Fifteen swap trials on a nanobody against a DUF4440 domain protein

The target was a DUF4440 domain-containing protein from Ensifer, a genus of soil bacteria, and the sequence shown may be one domain of it.

Target sequence: MPRMRPIPAIGQARGVSSPGARDVSAVLALVARVEETQWLRDVDGFVSLLAPQAVWTTAFGRQIVGAPAIHAFTAAVLPNLFRDFQALYDVERITFLHADVVAVNVRQIPVDAEGNRRPGEDEGRPLYILRRHDGAWRIVVAQNTTHQNEKIAAQQRAVDEATSGETQAHE

The site brought together several parts of the target. A helical stretch offered the acidic residues Glu35 and Glu36 beside the greasy surface of Trp39 and Leu40. Next to it lay a strand running from Leu88 to Val91, an N-terminal loop carrying Arg3 and Arg5, and further loops with Asp42, Arg83 and Glu114. The site therefore mixed negative charge, positive charge and exposed hydrophobic surface.

The binder was a nanobody, numbered sequentially along its chain rather than by an antibody scheme.

Starting design: QVQLQESGGGLVQAGGSLRLSCAASGSINSNYIMGWYRQAPGKQRELVAVIANDKTRYADSVKGRFTISRDNAKNTVYLQMDSLRPEDTAVYYCNARERGSPYDMYWGQGTQVTVSS

Predicted starting complex, target first:
């Protein structure tokens, strides 16, 4: 069955001109290339999308600085991680912070071979900061984040109870 | 729209070889990622091999034994399977996915491969 990518929310910071369709399309194409390189286990292809001094923070909080270090880490992890897993990368939001700088919110959806959502696997919510230099967009900073549905729901319930002014503990 | 038809399956002794073919009814070109998947009874469908341009990826269980290739002039994708084992027994499916498109996948009907010990 055909699946349509959702249309991202497009915005800009105060004082930044409205983005053109070409810029939006180029940003979407870069994220689609990230998706593809991960699926193909194409380490060189993935790193080619990064700025030389890019900083990548993993979902577990490890900060990896520079394209050579990110290459070494990816080469060690990608071939053996999630053997039959792949993820669909849906862009949820593109925010132009500057004409040449964008923040991109991505939803990583773990899927099986047939493209169906894998039950029991957490989604990712990476943030990518892209910069355009010499006509090409590249990732300069990235933060991977795991969207832990069960823990988030529990945390949200605790916040809701505390902000409603009712608690089980009396003082 | 792409329509896919597999052929070349059958019964083979362990240690033997088979070559699967996948004929496409539409033009397949560099804009398609082509693949072979398999499904054994009671198991989930799993990746065997994919090819995009010159990049290939293989499942660990078949590395060194299976080779995916494609001939764009013939609109055909091949899976050469060597050193077959009983655990390779499955229905093998051809798959096509257009690069950059929303997640559309085209599947063949499947061809049975049975490896006897």
């Amino acid at each position: 069955m055909p699946r349509m990518r959702p249309i991202p929310a497009i915005g800009q910071a105060r004082g930044v001109s409205s983005p053109g369709a070409r810029d939006v399309s180029a940003v979407l194409a870069l994220v689609a290339r990230v998706e593809e390189t991960q699926w193909l286990r194409d380490v060189d292809g993935f790193v080619s999308l990064l700025a030389p001094q890019a900083v990548w923070t993993t979902a577990f909080g490890r900060q990896i600085v520079g394209a050579p270090a990110i290459h070494a880490f990816t080469a060690a992890v990608l071939p053996n991680l999630f053997r039959d897993f792949q993820a669909l990368y849906d862009v949820e939001r593109i925010t132009f912070l500057h004409a040449d700088v964008v923040a991109v919110n991505v939803r990583q959806i773990p899927v099986d071979a047939e493209g169906n959502r894998r039950p029991g696997e957490d989604e990712g919510r990476p943030l990518y900061i892209l910069r355009r230099h010499d006509g090409a967009w590249r990732i300069v900073v990235a933060q991977n984040t795991t969207h832990q549905n069960e823990k988030i729901a529990a945390q949200q319930r605790a916040v809701d109870e505390a902000t409603s002014g009712e608690t089980q503990a009396h003082e | 729209q792409v329509q896919l038809q597999e052929s070349g399956g059958g019964l083979v002794q362990a240690g033997g070889s088979l070559r699967l073919s996948c004929a496409a009814s539409g033009s397949i070109n560099s804009n398609y990622i082509m693949g072979w998947y398999r499904q054994a009874p009671g198991k989930q469908r799993e990746l065997v091999a994919v090819i995009a341009n010159d990049k290939t990826r293989y499942a660990d269980s078949v590395k060194g034994r299976f080779t995916i290739s494609r001939d764009n002039a013939k609109n055909t994708v091949y899976l050469q399977m060597d050193s077959l084992r009983p655990e390779d027994t499955a229905v093998y499916y051809c798959n096509a996915r257009e690069r950059g498109s929303p997640y559309d996948m085209y599947w063949g009907q499947g061809t049975q491969v049975t490896v006897s010990s």

Everything reported here, structures and outcomes alike, was computed by a predictive model, and no experiment has tested it. In each trial, one or more swaps were made in the best design so far, which I will call the parent.

Trial 1 was Val50Leu, in CDR2. The swap was predicted to be beneficial, so it was carried forward into a new parent. Val50 had rested against the target's Trp39. Leu50 kept that contact and also reached the target's Leu40. The likely reason is size: leucine is a little larger than valine and just as greasy, which suits a hydrophobic patch.

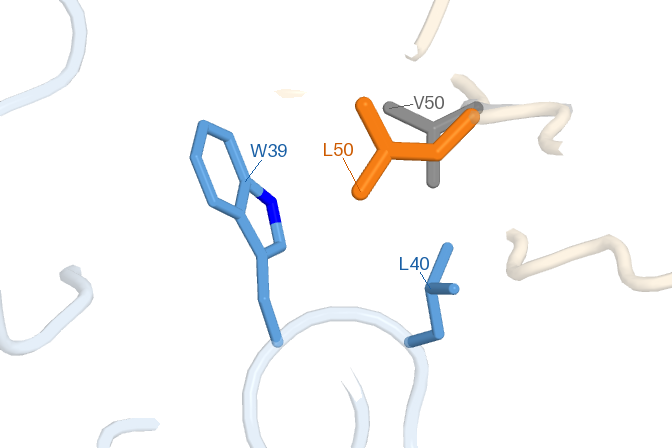
Close-up of Val50Leu with the target's Trp39 and Leu40; the old side chain is gray, the new one orange and the target's residues blue. The close-ups each come from a single predicted structure, whose polar contacts are dashed; the text follows the consensus of the predictions, so the two can differ.

Trial 2 combined Ile33Pro in CDR1, Leu50Phe in CDR2 and Pro102Ser in CDR3. Together they were predicted to be strongly deleterious, and the parent stayed. In the parent, Ile33 touched the target's Glu36, Leu50 covered Trp39 and Leu40, and Pro102 sat among Arg5, Glu35 and Leu88. For the variant, the model found no placement it could trust, so there were no new contacts to compare. Proline's rigidity in CDR1 may have hurt, but the trial cannot say which swap did the damage.

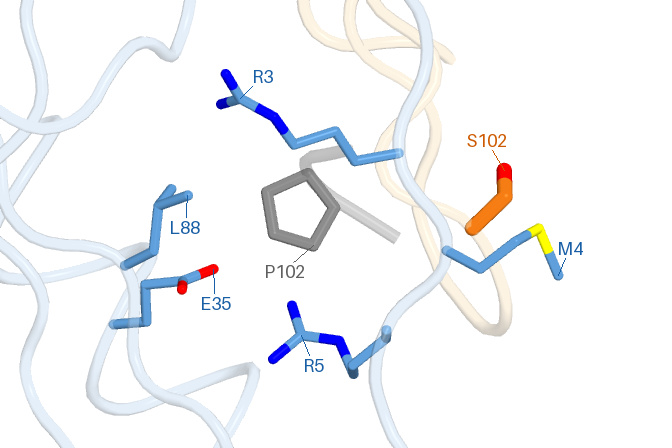
Close-up of Pro102Ser, with the variant laid onto the earlier design's pose, near the target's Arg3, Met4, Arg5, Glu35 and Leu88.

Trial 3 was Asp104Gly, late in CDR3. It was predicted to be deleterious, and the parent was kept. Residue 104 itself made only light contact with the target's Pro2 and Arg3, both before and after. The larger change was next door, where the binder's Tyr103 lost its contact with Arg5 and both its packing and its hydrogen bond with Asp90. Glycine is the most flexible residue, so it may have loosened the loop that held Tyr103 in place.

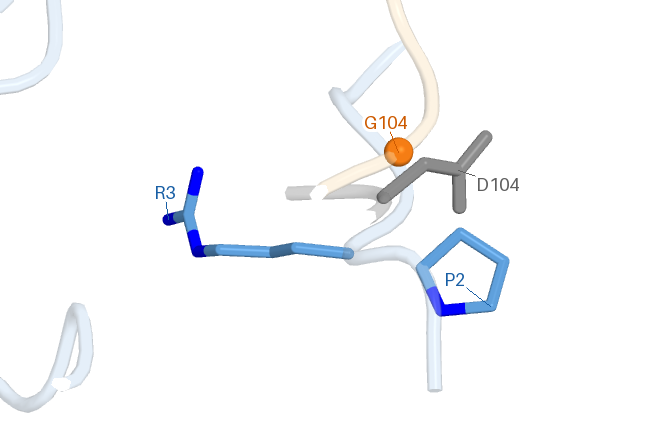
Close-up of Asp104Gly with the target's Pro2 and Arg3.

Trial 4 returned to CDR2 with Leu50Lys. The prediction was strongly deleterious, and the swap was dropped. Leu50 had covered Trp39 and Leu40 on the target, while the lysine version gave no dependable pose. A plausible reason is that a charged side chain is poorly suited to a spot where leucine had met greasy surface.

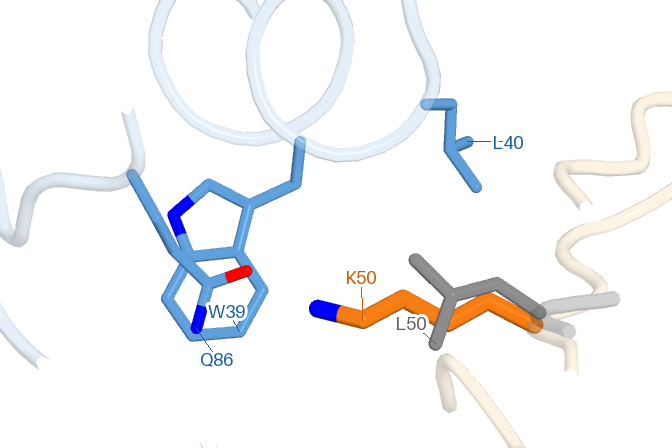
Close-up of Leu50Lys with the target's Trp39, Leu40 and Gln86.

Trial 5 joined Ala52Pro in CDR2 with Ser101Leu and Tyr103Phe in CDR3. The set was predicted to be strongly deleterious, and the parent stood. Ala52 had touched the target's Leu40, and Ser101 had only grazed Arg5. Tyr103 had done far more, lying across Arg3, Met4, Arg5 and Leu88 and hydrogen-bonding to Asp90. Phenylalanine has no hydroxyl with which to keep that last bond, but with three swaps at once and no reliable pose, the blame cannot be assigned.

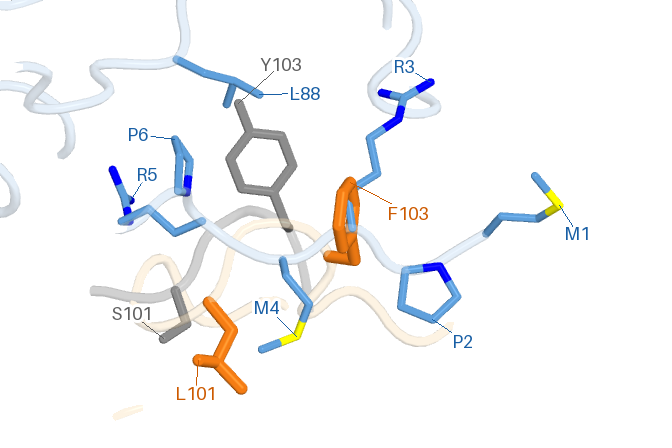
Close-up of Tyr103Phe and Ser101Leu, with the variant laid onto the earlier design's pose, near the target's Met1, Pro2, Arg3, Met4, Arg5, Pro6 and Leu88.

Trial 6 took up the same tyrosine alone, as Tyr103Ile. It was predicted to be deleterious, and the parent remained. Of the tyrosine's broad set of contacts, isoleucine kept only the one with the target's Arg5. Isoleucine is greasy but has neither an aromatic ring nor a hydroxyl, which probably explains why it could not stand in here.

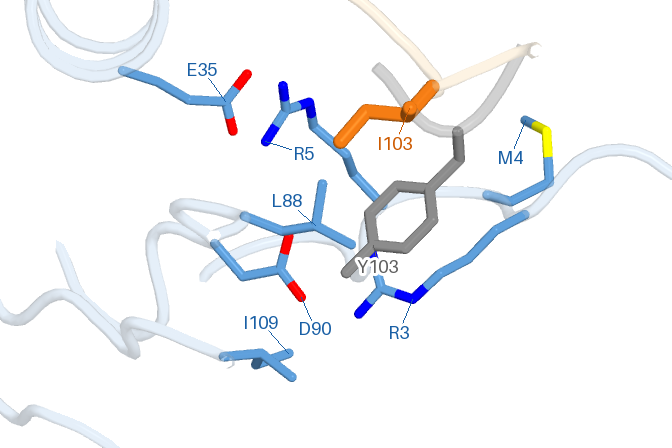
Close-up of Tyr103Ile with the target's Arg3, Met4, Arg5, Glu35, Leu88, Asp90 and Ile109.

Trial 7 was Arg57Lys, in CDR2. This was predicted to be strongly deleterious, so it went no further. Arg57's side chain had hydrogen-bonded to the backbone of the target's Trp39 and lain along Leu40 and Arg41, despite the like charge of Arg41. With lysine, the pose could no longer be trusted. Since both residues are positive, charge alone does not explain the loss; arginine's larger head group, with more hydrogen-bonding capacity, may matter.

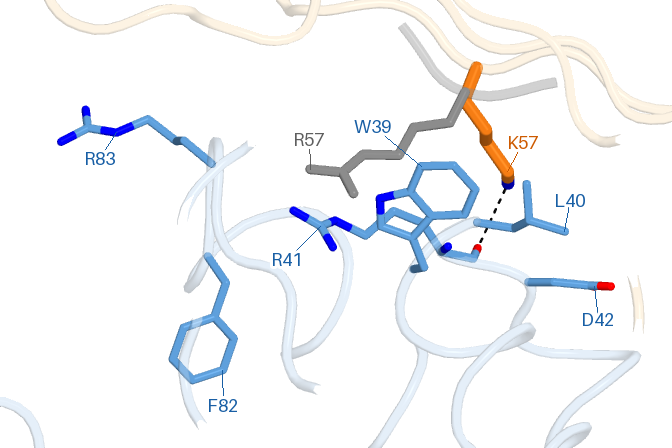
Close-up of Arg57Lys with the target's Trp39, Leu40, Arg41, Asp42, Phe82 and Arg83.

Trial 8 was Asp104Gln. It was predicted to be neutral, and the parent was retained. Gln104 rested more firmly on the target's Pro2 than Asp104 had, and Arg57 gained a hydrogen bond to the backbone of Arg83. Neither gain moved the prediction noticeably. It seems that a negative charge at position 104 was not essential.

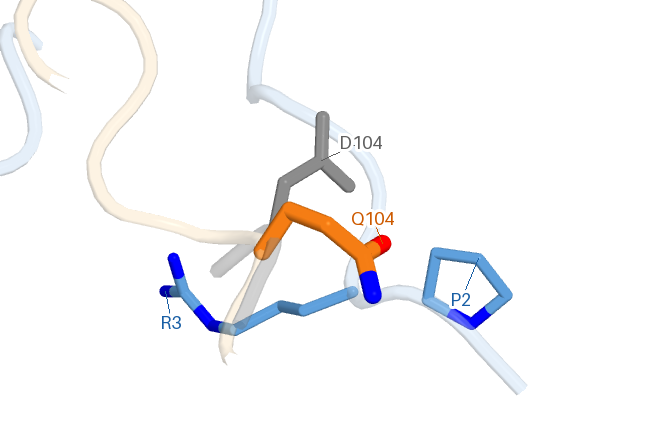
Close-up of Asp104Gln with the target's Pro2 and Arg3.

Trial 9 was Arg99Asn, in CDR3. The swap was predicted to be deleterious, and the parent held. Arg99 had formed a salt bridge with the target's Glu36, although it sat near the like charge of Arg33. Asn99 still hydrogen-bonded to Glu36 and touched Ala32, but Tyr103 lost its hydrogen bond to Asp90. The simplest inference is that a neutral side chain could not replace the charge pairing with Glu36.

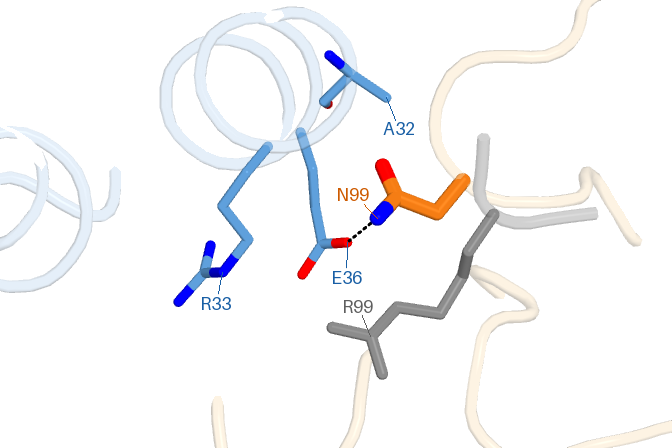
Close-up of Arg99Asn with the target's Ala32, Arg33 and Glu36.

Trial 10 put three CDR2 swaps together: Leu50Tyr, Lys55Arg and Arg57Lys. The combination was predicted to be strongly deleterious, leaving the parent in place. Lys55 had formed a salt bridge with the target's Asp42, and the other two positions had covered Trp39, Leu40 and Arg41. No credible pose emerged. Arg57Lys had already done as badly by itself, so it could account for this result, and the other two swaps remain unjudged.

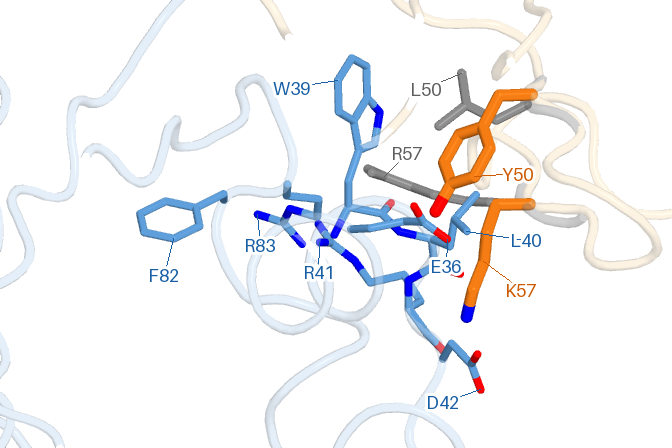
Close-up of Arg57Lys and Leu50Tyr, with the variant laid onto the earlier design's pose, near the target's Glu36, Trp39, Leu40, Arg41, Asp42, Phe82 and Arg83.

Trial 11 was Tyr103Thr. It was predicted to be deleterious, and the parent was unchanged. Like isoleucine before it, threonine kept only the contact with the target's Arg5. Threonine does carry a hydroxyl, but it is small and has no ring, so it probably could not span the surface that tyrosine had covered.

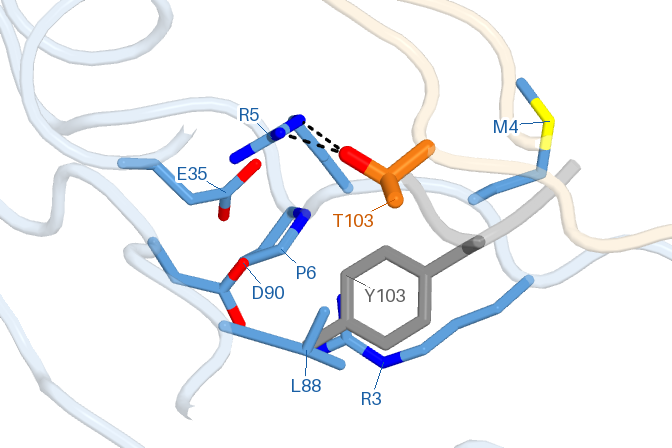
Close-up of Tyr103Thr with the target's Arg3, Met4, Arg5, Pro6, Glu35, Leu88 and Asp90.

Trial 12 was Arg97Glu, at the start of the CDR3 contacts. The prediction was strongly deleterious, and the parent stayed as it was. Arg97 had rested on the target's Trp39 and hydrogen-bonded to Gln86, in a neighborhood that includes the acidic Glu35. The glutamate version had no pose worth reading. Reversing the charge beside an acidic residue likely brought repulsion.

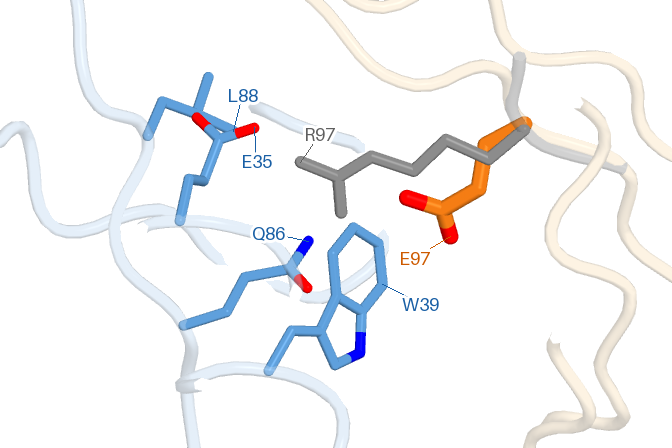
Close-up of Arg97Glu, with the variant laid onto the earlier design's pose, near the target's Glu35, Trp39, Gln86 and Leu88.

Trial 13 grouped Asn29Ser in CDR1, Asn53Tyr in CDR2 and Pro102Ser in CDR3. The group was predicted to be beneficial, and all three swaps passed into a new parent. Residue 29 had no steady contact with the target before or after. Ser102 kept only faint touches on Arg3 and Arg5, less than the proline had made. Tyr53, where asparagine had touched nothing steadily, now hydrogen-bonded to Arg33 and Asp42 and lay against Leu40. An aromatic ring with a hydroxyl suits such a mixed spot, so Tyr53 is the likeliest contributor, though no trial isolated it.

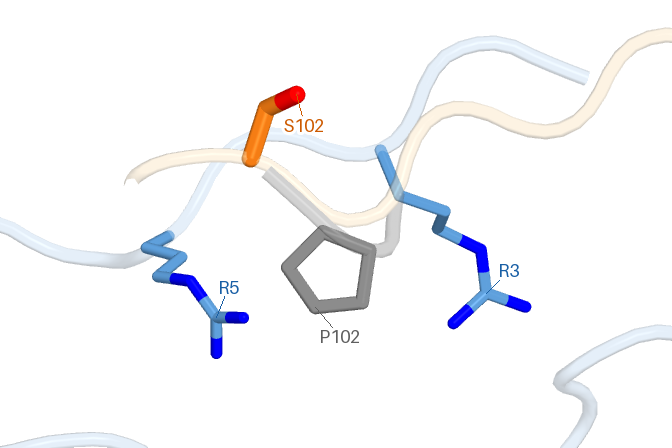
Close-up of Pro102Ser, with the old binder laid onto the new pose, near the target's Arg3 and Arg5.

Trial 14 was Ser101Tyr, in CDR3. It was predicted to be beneficial and became part of the parent. Ser101 had merely brushed the target's Arg5. Tyr101 lay against Arg5, Leu28, Ala32 and Val91, and its side chain hydrogen-bonded to the backbone of Val91. Some neighboring contacts were lost, including Arg97's with Trp39. The large, partly polar ring plausibly filled space that serine had left open.

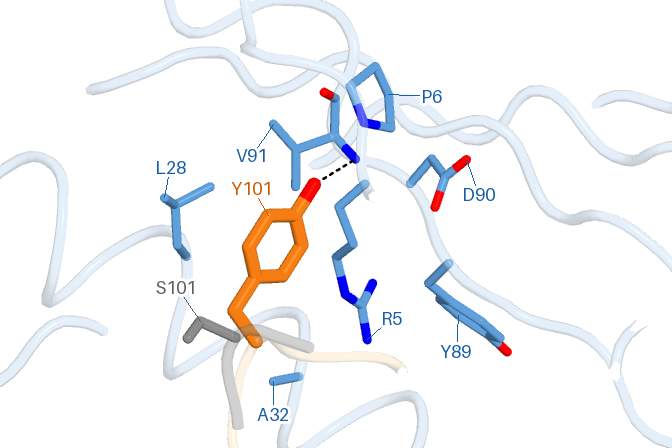
Close-up of Ser101Tyr with the target's Arg5, Pro6, Leu28, Ala32, Tyr89, Asp90 and Val91.

Trial 15 combined Arg57Asn in CDR2 with Gly100Leu and Tyr103Ser in CDR3. The trio was predicted to be strongly deleterious, and the parent was kept. Asn57 still bonded to the backbone of the target's Trp39 but no longer touched Arg41. Leu100 gained a contact with Ala29, while Ser103 lost Arg5 and Asp90. Smaller side chains at 57 and 103 probably covered less of the target, but the three effects cannot be separated.

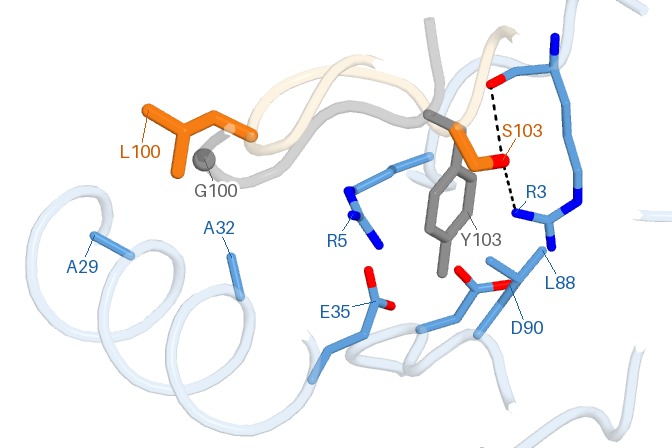
Close-up of Tyr103Ser and Gly100Leu with the target's Arg3, Arg5, Ala29, Ala32, Glu35, Leu88 and Asp90.

The best design overall was therefore the parent that came out of the Ser101Tyr trial. It carried Asn29Ser, Val50Leu, Asn53Tyr, Ser101Tyr and Pro102Ser, and it was predicted to be far better than the starting design.

Final design: QVQLQESGGGLVQAGGSLRLSCAASGSISSNYIMGWYRQAPGKQRELVALIAYDKTRYADSVKGRFTISRDNAKNTVYLQMDSLRPEDTAVYYCNARERGYSYDMYWGQGTQVTVSS

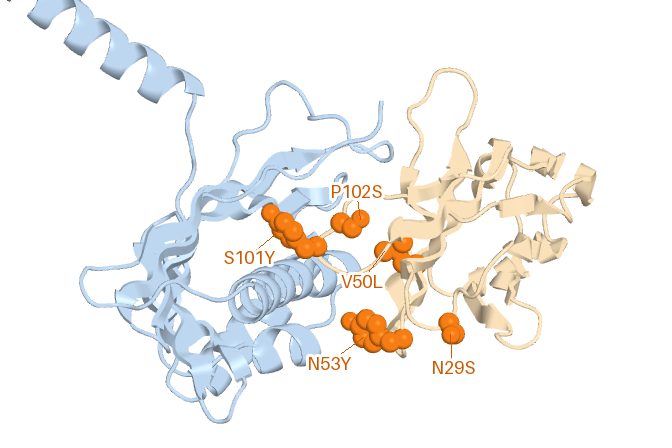
The whole final complex, with the target in pale blue, the binder in pale orange, and the side chains that differ from the start shown as orange spheres.

What, then, did the predictions favor against this target? At position 50, they favored a greasy side chain of leucine's size over Trp39 and Leu40, and a charged lysine there was to be avoided; the larger aromatics appeared only in groups that failed. At 57 they favored arginine, since even lysine was predicted to be much worse. Positions 97 and 99 called for positive charge facing Glu35 and Glu36: reversing it at 97 was costly, and neutralizing it at 99 did harm.

Position 103 wanted tyrosine, which spans Arg3, Arg5, Leu88 and Asp90; isoleucine and threonine both fell short. Tyrosine also served well at 101, and probably at 53, though there it arrived with other swaps. Position 104 tolerated glutamine but not glycine. Proline at 33 or 52 appeared only in failed groups, so it calls for caution rather than a verdict. Serine at 102 appeared in one failed group and one successful one, so its own effect remains open.